Engineer: The target is a terminase from Bryobacterales, possibly just one domain, and the binder is a nanobody.

Target: MPSSEFRLWADADRFARGALNFTPDPVQAEILRSTSRRILLNCCRQWGKSTVTAALIAHRLVHGGPRTLVVAVAPALRQSAELLHKTAAFLRLCDIRPRGDGRNQASLVLPNGARMVALPGRDATIRGFSAVSLLVFDEAARVPDETYFALRPMIAANSNAAIFAISTPHGQTGFFYDAWINGGSTWSRWQVTAPECPRIGPEFLEEERHNLTDIWFRQEYLCEFLQSQDCVFPADLVDAALFGSEDPL

Starting design: QVQLVESGGGLVQAGGSLRLSCAASGFTGSIHEAHWYRQAPGKEREWVAAIRAEGGSRHYADSVKGRFTISRDNAKNTVYLQMNSLKPEDTAVYYCNVEIRIDDNTFKFYWGQGTQVTVSS

A model of the two together, with the target as the first chain:
């Protein structure tokens, strides 16, 4: 009894299998067992990078103690809130009923005092957090550099704090690409392309290749950092042509 | 004991230039990443520029792109911020921040005490 419960708390792989009813694939299990505090996931659509990340977050929230604070950031609040909702679903499997914090639209507070907050990537006023235990960038390749660098001081007071950045590629630009290419041995890197994913069949992949542009397929399913997307057809220029000279909201 | 000493601040007229220095000492090894932040009175601290040790990649906040340049001298463990075409809104205390890798999985962040930059109109 105590040794079994202790093993569920020992690492996130055992926790996922025993408490979350989630059986990771071999690469997901490697990530769950990793002790790295700087993680890059460059993994294809539909491999489950949000699910494995939610399992990691749930493990940290349950085992990290009452001062544990996880901040999840994505380009839009809806995206970071989805990661928070996956985390909440895992916590309910543990018989943990989190509540909101009464201040943030997307938040979790566990009975043990651990917290998670989901934030959009463009709001500078969200910098009020300190002593963050885990800073997660979802769709990190699409989060502005200004946001990433503005939020890094949140972890400064905690030498055990971690940064997880998960994404498909978005050109050869930005902090996600830079960390992937130039981050050296500091970052632990995992890449899983769609052909390598056991849950993605060749018929589905061929259908997606037919229905998508070559650039989008190579980016989202083959995890390639493509240079031409930023040099020939910048997203700003394409958006302006499709939507006129409209200001973004 | 790790120490960061910023210097190079002062009073300058709009359109002028200043060069900030951040000298790091009291550690073995090298700086993994270095940053400049600034804080104007009554405002929250904001990020200005970053430079990575490996690859030397540089990043800038939109408000300073084209006017500010971050650089480093690894031999001196010193980080610089060249500030050109200064504007009154650049008035702030400027802080150097460095991330030092202690071992494969441990990082320490150090802050300087800041240097005042005042841009008069």
């Amino acid at each position: 009894m105590p040794s079994s419960e202790f093993r569920l708390w020992a690492d996130a792989d055992r926790f996922a299998r025993g408490a979350l009813n989630f059986t990771p694939d071999p690469v997901q299990a490697e990530i769950l067992r990793s002790t790295s505090r700087r993680i890059l996931l460059n993994c294809c659509r539909q491999w489950g990078k949000s699910t494995v990340t939610a399992a990691l977050i749930a493990h940290r929230l349950v085992h990290g103690g009452p001062r544990t604070l996880v901040v999840a950031v994505a380009p839009a609040l809806r995206q970071s809130a989805e990661l928070l909702h996956k985390t909440a679903a895992f916590l309910r499997l543990c018989d943990i009923r989190p509540r909101g914090d009464g201040r943030n639209q997307a938040s979790l507070v566990l009975p043990n005092g651990a917290r998670m907050v989901a934030l959009p990537g463009r709001d500078a006023t969200i910098r009020g957090f300190s002593a963050v235990s885990l800073l997660v960038f979802d769709e990190a390749a699409r989060v502005p550099d200004e946001t990433y660098f503005a939020l890094r001081p949140m972890i400064a007071a905690n030498s055990n704090a971690a940064i997880f950045a998960i994404s498909t590629p978005h050109g050869q630009t930005g902090f996600f690409y830079d960390a992937w290419i130039n981050g050296g041995s500091t970052w632990s890197r995992w890449q899983v392309t769609a052909p390598e994913c056991p849950r993605i069949g060749p018929e589905f992949l061929e259908e997606e290749r037919h229905n998508l542009t070559d650039i989008w397929f190579r980016q989202e399913y083959l995890c390639e950092f493509l240079q031409s997307q930023d040099c020939v057809f910048p997203a700003d220029l394409v958006d302006a042509a499709l939507f006129g000279s409209e200001d973004p909201l | 004991q790790v120490q960061l000493v910023e210097s190079g601040g002062g009073l300058v007229q709009a359109g002028g230039s200043l060069r900030l220095s951040c000298a790091a000492s009291g550690f073995t090894g090298s700086i993994h990443e270095a940053h400049w932040y600034r804080q104007a009175p009554g405002k929250e601290r904001e990020w200005v520029a970053a430079i990575r040790a490996e690859g030397g990649s540089r990043h800038y906040a939109d408000s300073v792109k084209g006017r500010f340049t971050i650089s480093r001298d690894n031999a001196k463990n010193t980080v610089y911020l060249q500030m050109n075409s200064l504007k009154p809104e650049d008035t702030a205390v400027y802080y150097c921040n460095v991330e030092i890798r202690i071992d494969d999985n441990t990082f320490k962040f150090y802050w300087g005490q800041g240097t005042q930059v005042t841009v008069s109109s």

How does the nanobody sit?

Analyst: All structures and binding effects here are computed estimates, untested by experiment. Numbering runs sequentially along each chain rather than by an antibody scheme. The binder's His35, Trp47, Ala50 and His59 gather around the target's helical Phe149, while its Tyr37 and Trp111 rest against target Pro153. Binder Glu33 and Glu99 form salt bridges with target Arg152, and binder Arg52 with target Asp178. CDR3 reaches the target's Arg37, Arg38 and Thr186.

Engineer: What comes of A50I and S57E in CDR2, with F109L in CDR3?

Analyst: This candidate ranks far worse, so the start remains the incumbent. In the start, Ala50 lies against target Phe149, Ser57 hydrogen-bonds to target Asp178, and Phe109 covers target Ile155 and Ala156. The edited binder has no reliable placement, leaving no new contacts to read. Isoleucine might crowd Phe149 and glutamate might repel Asp178, but the three effects cannot be separated.

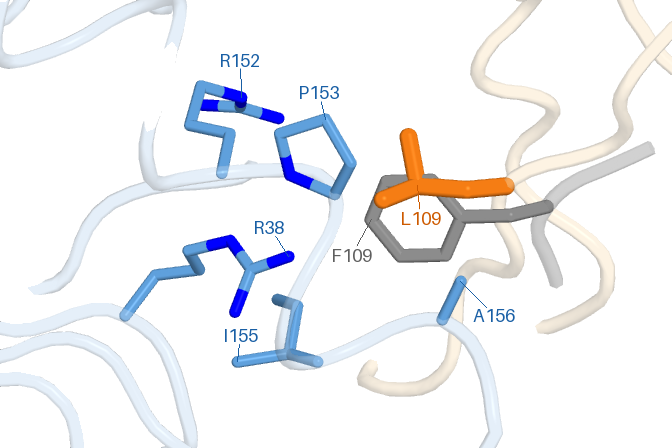
F109L near target Arg152, Ile155 and Ala156, with the old side chain gray, the new one orange and target residues blue. Dashes in these pictures mark polar contacts in a single prediction; only those that persist from model to model count as bonds in the text.

Engineer: How about S57Y with R101N in CDR3?

Analyst: Predicted binding is weaker. Tyr57 spreads over the target's Tyr177, Asp178 and Asn182 but gives up serine's hydrogen bond to Asp178. Asn101 keeps arginine's bond to target Thr186 and loses the one to Ser185. The added packing may not repay the lost polar contacts, though either edit could be responsible.

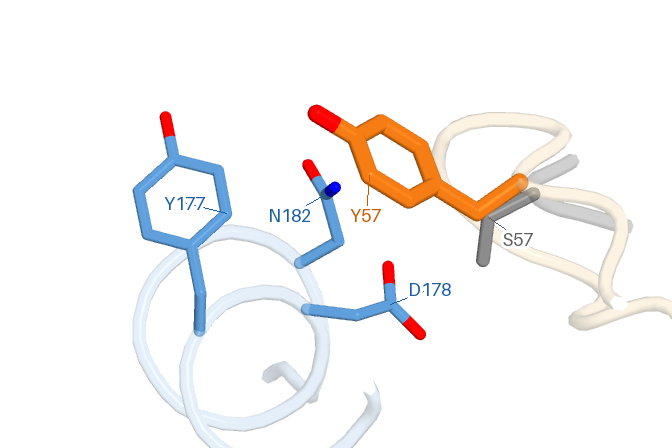
S57Y beside target Tyr177, Asp178 and Asn182.

Engineer: And R58T in CDR2 with I100V in CDR3?

Analyst: That candidate ranks better and becomes the incumbent. Neither position makes lasting contact with the target, before or after, so contacts do not explain the gain. Smaller, beta-branched residues might suit the nanobody's own structure here, but that is conjecture.

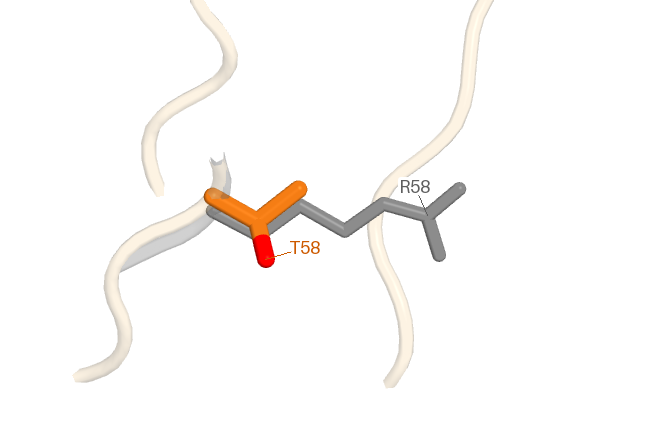
R58T, with no target residue close enough to draw.

Engineer: What does E54D do in CDR2?

Analyst: It weakens predicted binding. In the incumbent, Glu54 only grazes the target's Asn182, Gly184 and Ser185; aspartate, one carbon shorter, brushes Asn182 alone. Elsewhere, framework Glu44 loses its contact with target Arg127. Since the charge is unchanged, shorter reach or a small shift of the binder may be the cause.

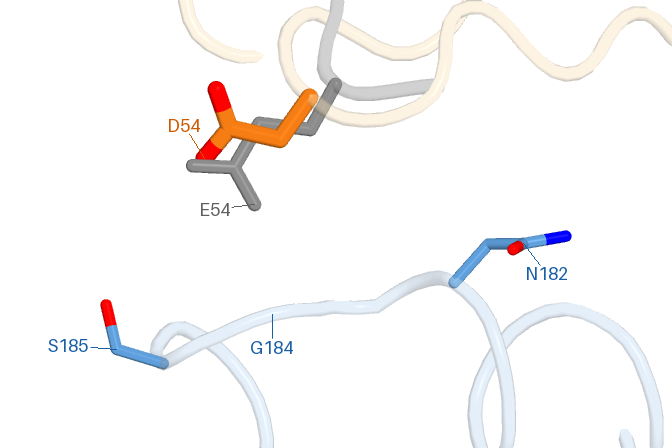
E54D near target Asn182, Gly184 and Ser185.

Engineer: Take R101Y and N105G, both in CDR3.

Analyst: The ranking is about the same, and the incumbent stays. Tyr101 exchanges arginine's hydrogen bond to target Ser185 for packing against Thr186. Gly105 keeps the backbone bond to target Arg37 but loses asparagine's other contacts along Thr35 to Arg37. Meanwhile, binder Arg52 gains contact with target Ala179, and binder Thr106 with target Ser159. Gains may offset losses, or the lost bonds may contribute little.

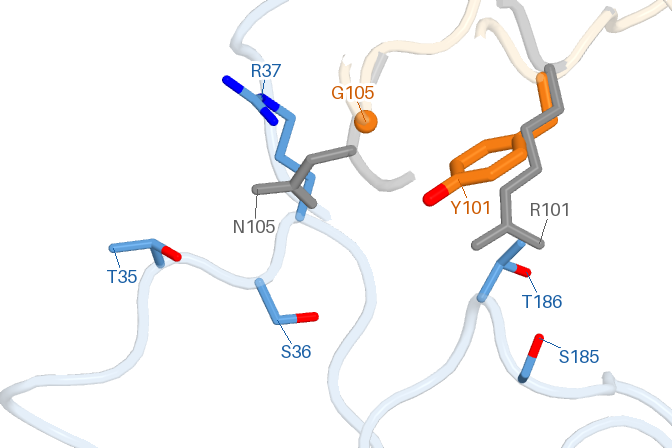
N105G and R101Y with target Thr35, Ser36, Arg37, Ser185 and Thr186.

Engineer: What about R52Y and S57V in CDR2, plus F107W in CDR3?

Analyst: Predicted binding is much weaker, with no dependable bound arrangement. In the incumbent, Arg52 and Ser57 both engage target Asp178, while Phe107 lies against target Arg38 and Thr186. Tyrosine cannot make the salt bridge, and valine has no hydroxyl to donate a hydrogen bond. Depriving Asp178 of both partners is a plausible cause, although the larger tryptophan may also fit poorly.

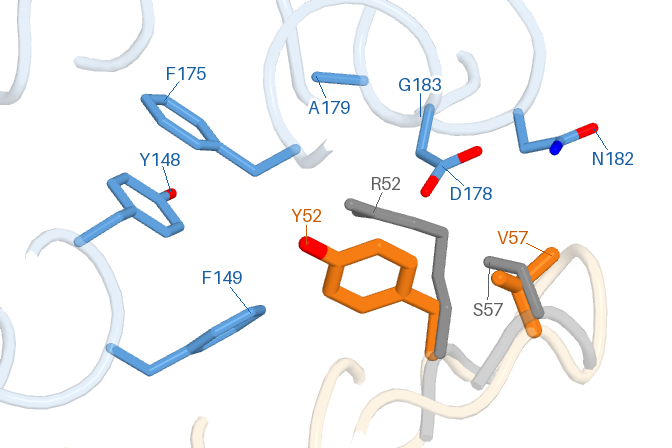
R52Y and S57V near target Phe149, Phe175, Asp178 and Asn182.

Engineer: How does H32N in CDR1 fare with R101L and D103P in CDR3?

Analyst: This one ranks better, and all three edits carry forward. His32 hydrogen-bonds to target Thr186 and packs against it, whereas Asn32 only skims Thr186 and Arg38. Leu101 drops arginine's bond to target Ser185 and just brushes Thr186. Position 103 stays clear of the target, and binder Asn105 loses several contacts along target Thr35 to Arg37. These losses do not explain an improvement. Proline may stiffen CDR3 helpfully, but no edit can be credited alone.

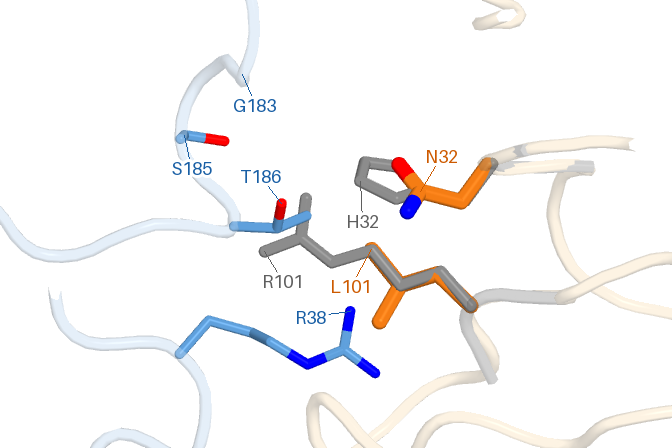
H32N and R101L with target Arg38, Gly183, Ser185 and Thr186.

Engineer: What happens with F109Q in CDR3?

Analyst: Predicted binding is stronger, making this the incumbent. Phenylalanine offers only nonpolar contact with the target's Ile155 and Ala156. Glutamine gives up Ile155, still rests on Ala156, and hydrogen-bonds to the backbone of target Arg152. This lone edit accounts for the gain, probably because its amide can satisfy a backbone group that an aromatic ring cannot.

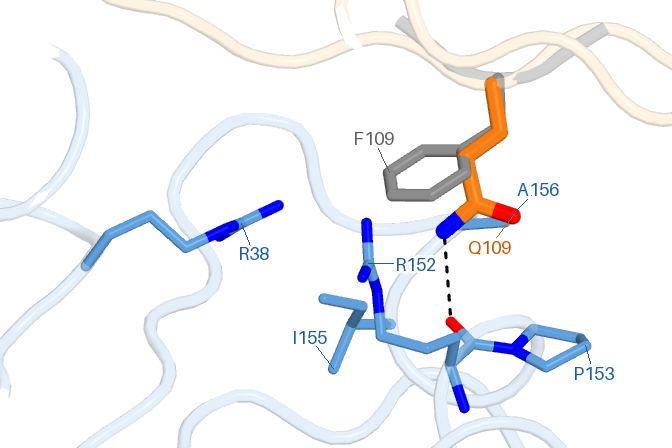
F109Q among target Arg38, Arg152, Pro153, Ile155 and Ala156.

Engineer: And N32D in CDR1 with T106S in CDR3?

Analyst: The candidate ranks worse. Asp32, like asparagine, hardly reaches target Thr186, and Ser106 sits against target Ser159 as threonine does. The pair adds a negative charge and removes a methyl group, but the similar contacts leave the decline unexplained.

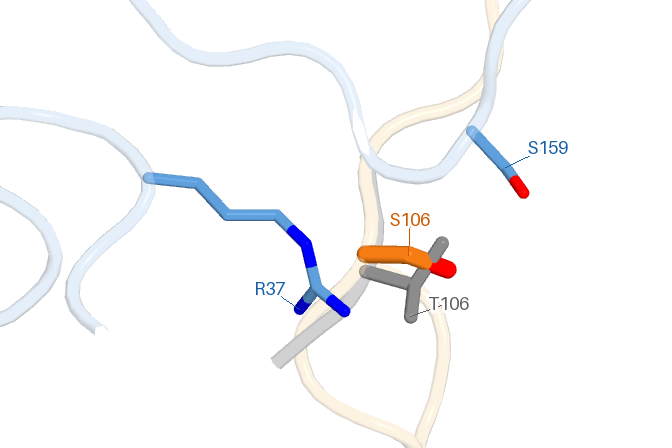
T106S near target Arg37 and Ser159.

Engineer: Suppose N32D is paired with K108Q in CDR3.

Analyst: Again, predicted binding is weaker than the incumbent's. Position 32 remains in glancing contact with target Thr186, and neither lysine nor glutamine at 108 engages the target consistently. Both edits make the binder more negative. Suspicion falls on N32D, which this candidate shares with the previous one.

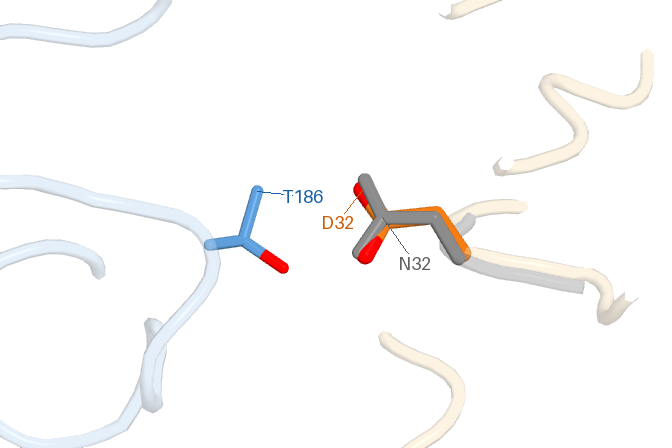
N32D beside target Thr186.

Engineer: What about T106S with K108Q?

Analyst: There is no real change in rank, so neither is kept. Ser106 leans on target Arg37 instead of Ser159, and Gln108 lightly touches Ser159. With Asn32 in place, both edits appear tolerated.

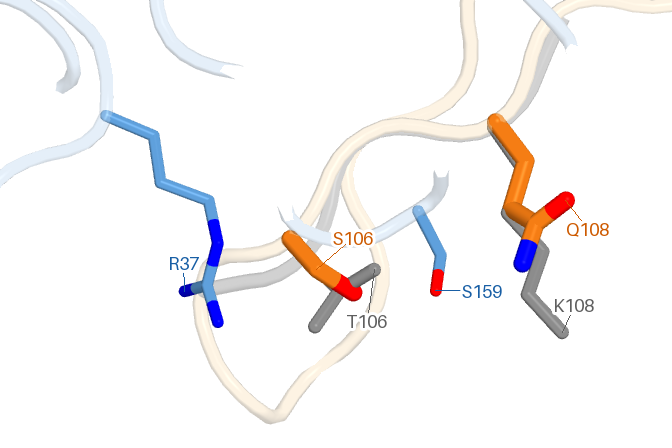
T106S and K108Q near target Arg37 and Ser159.

Engineer: How do I102Y and K108Q do together in CDR3?

Analyst: Predicted binding stays about level, and the incumbent holds. Position 102 has no stable target contact as isoleucine or tyrosine. Gln108 now hydrogen-bonds to the backbone of target Ala156, which lysine does not. That bond is absent from the other Gln108 candidates, so it may be too fragile to help.

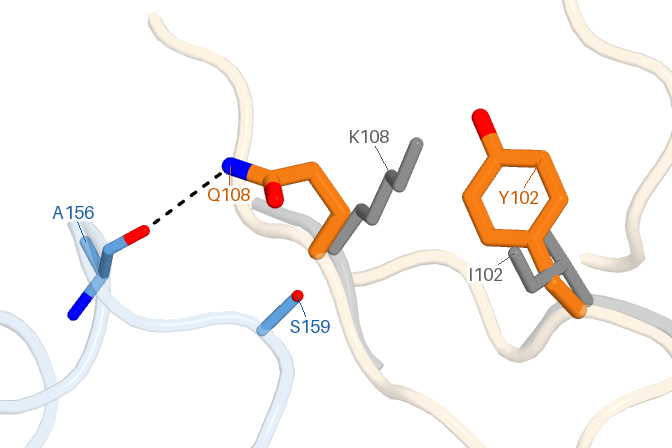
K108Q and I102Y with target Ala156 and Ser159.

Engineer: And N32D, T106S and K108Q combined?

Analyst: Together they rank worse, even though Asp32 gains a hydrogen bond to target Thr186, Ser106 contacts both Arg37 and Ser159 on the target, and Gln108 grazes Ser159. Because T106S with K108Q is neutral, the comparison points to N32D. Perhaps placing a charge at the interface edge costs more in lost hydration than it recovers, with or without that bond.

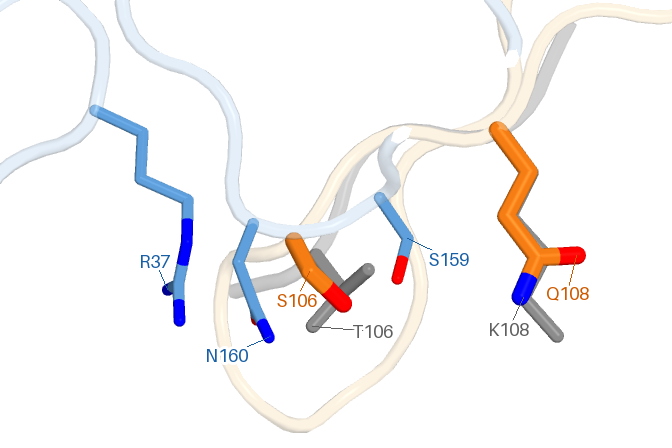
T106S and K108Q near target Arg37, Ser159 and Asn160.

Engineer: What does T106S do by itself?

Analyst: It ranks essentially level with the incumbent and is not kept. Serine lies against target Ser159 just as threonine does, suggesting that the methyl group adds little.

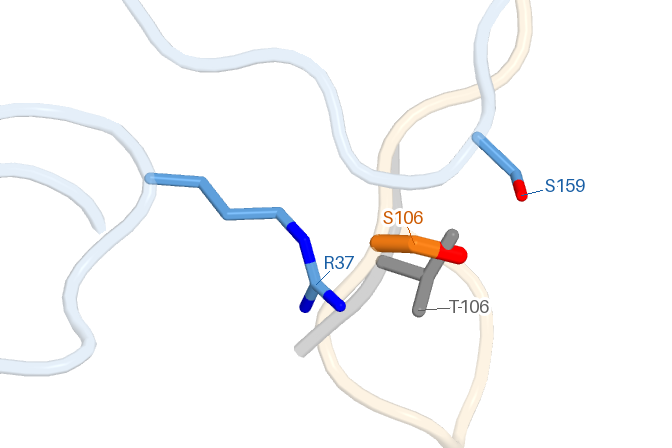
T106S with target Arg37 and Ser159.

Engineer: Which design is best overall?

Analyst: The incumbent carrying H32N, R58T, I100V, R101L, D103P and F109Q. It ranks far better than the start, and its interface is predicted with confidence.

Final design: QVQLVESGGGLVQAGGSLRLSCAASGFTGSINEAHWYRQAPGKEREWVAAIRAEGGSTHYADSVKGRFTISRDNAKNTVYLQMNSLKPEDTAVYYCNVEVLIPDNTFKQYWGQGTQVTVSS

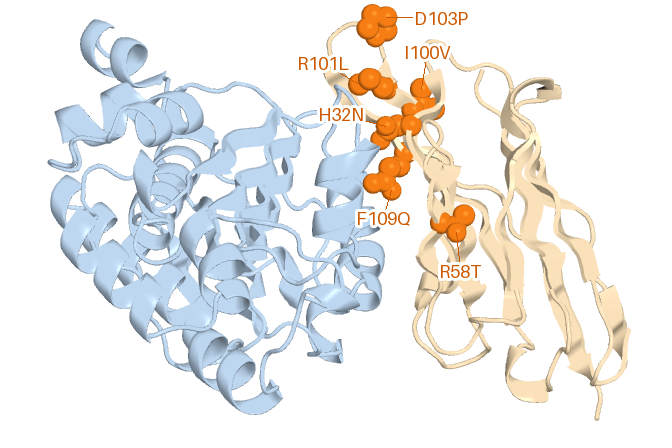
The whole final complex, with the target pale blue, the binder pale orange and side chains that differ from the start as orange spheres.

Engineer: So what does this target want from a binder?

Analyst: The predictions favor a snug, largely aromatic surface over the target's Phe149 and Pro153, supplied by binder His35, Tyr37, Trp47, Ala50, His59 and Trp111. Around it they favor matched charges: binder Glu33 and Glu99 facing target Arg152, with Glu99 also reaching Arg38. Target Asp178 takes a positive side chain at binder position 52 and hydrogen-bonding partners at 57 and 59, while binder Phe107 covers target Arg37, Arg38 and Thr186. These roles are mostly read from contacts. The clearest single gain is glutamine at 109, whose amide reaches the target's Arg152 backbone.

The predictions argue against aspartate at binder positions 32 and 54. Replacing Ser57 also looks risky, since every candidate that does so ranks worse, though always alongside other edits. Binder positions 102, 106 and 108 tolerate the substitutions tried, and an extra hydrogen bond at the edge does not by itself promise stronger predicted binding.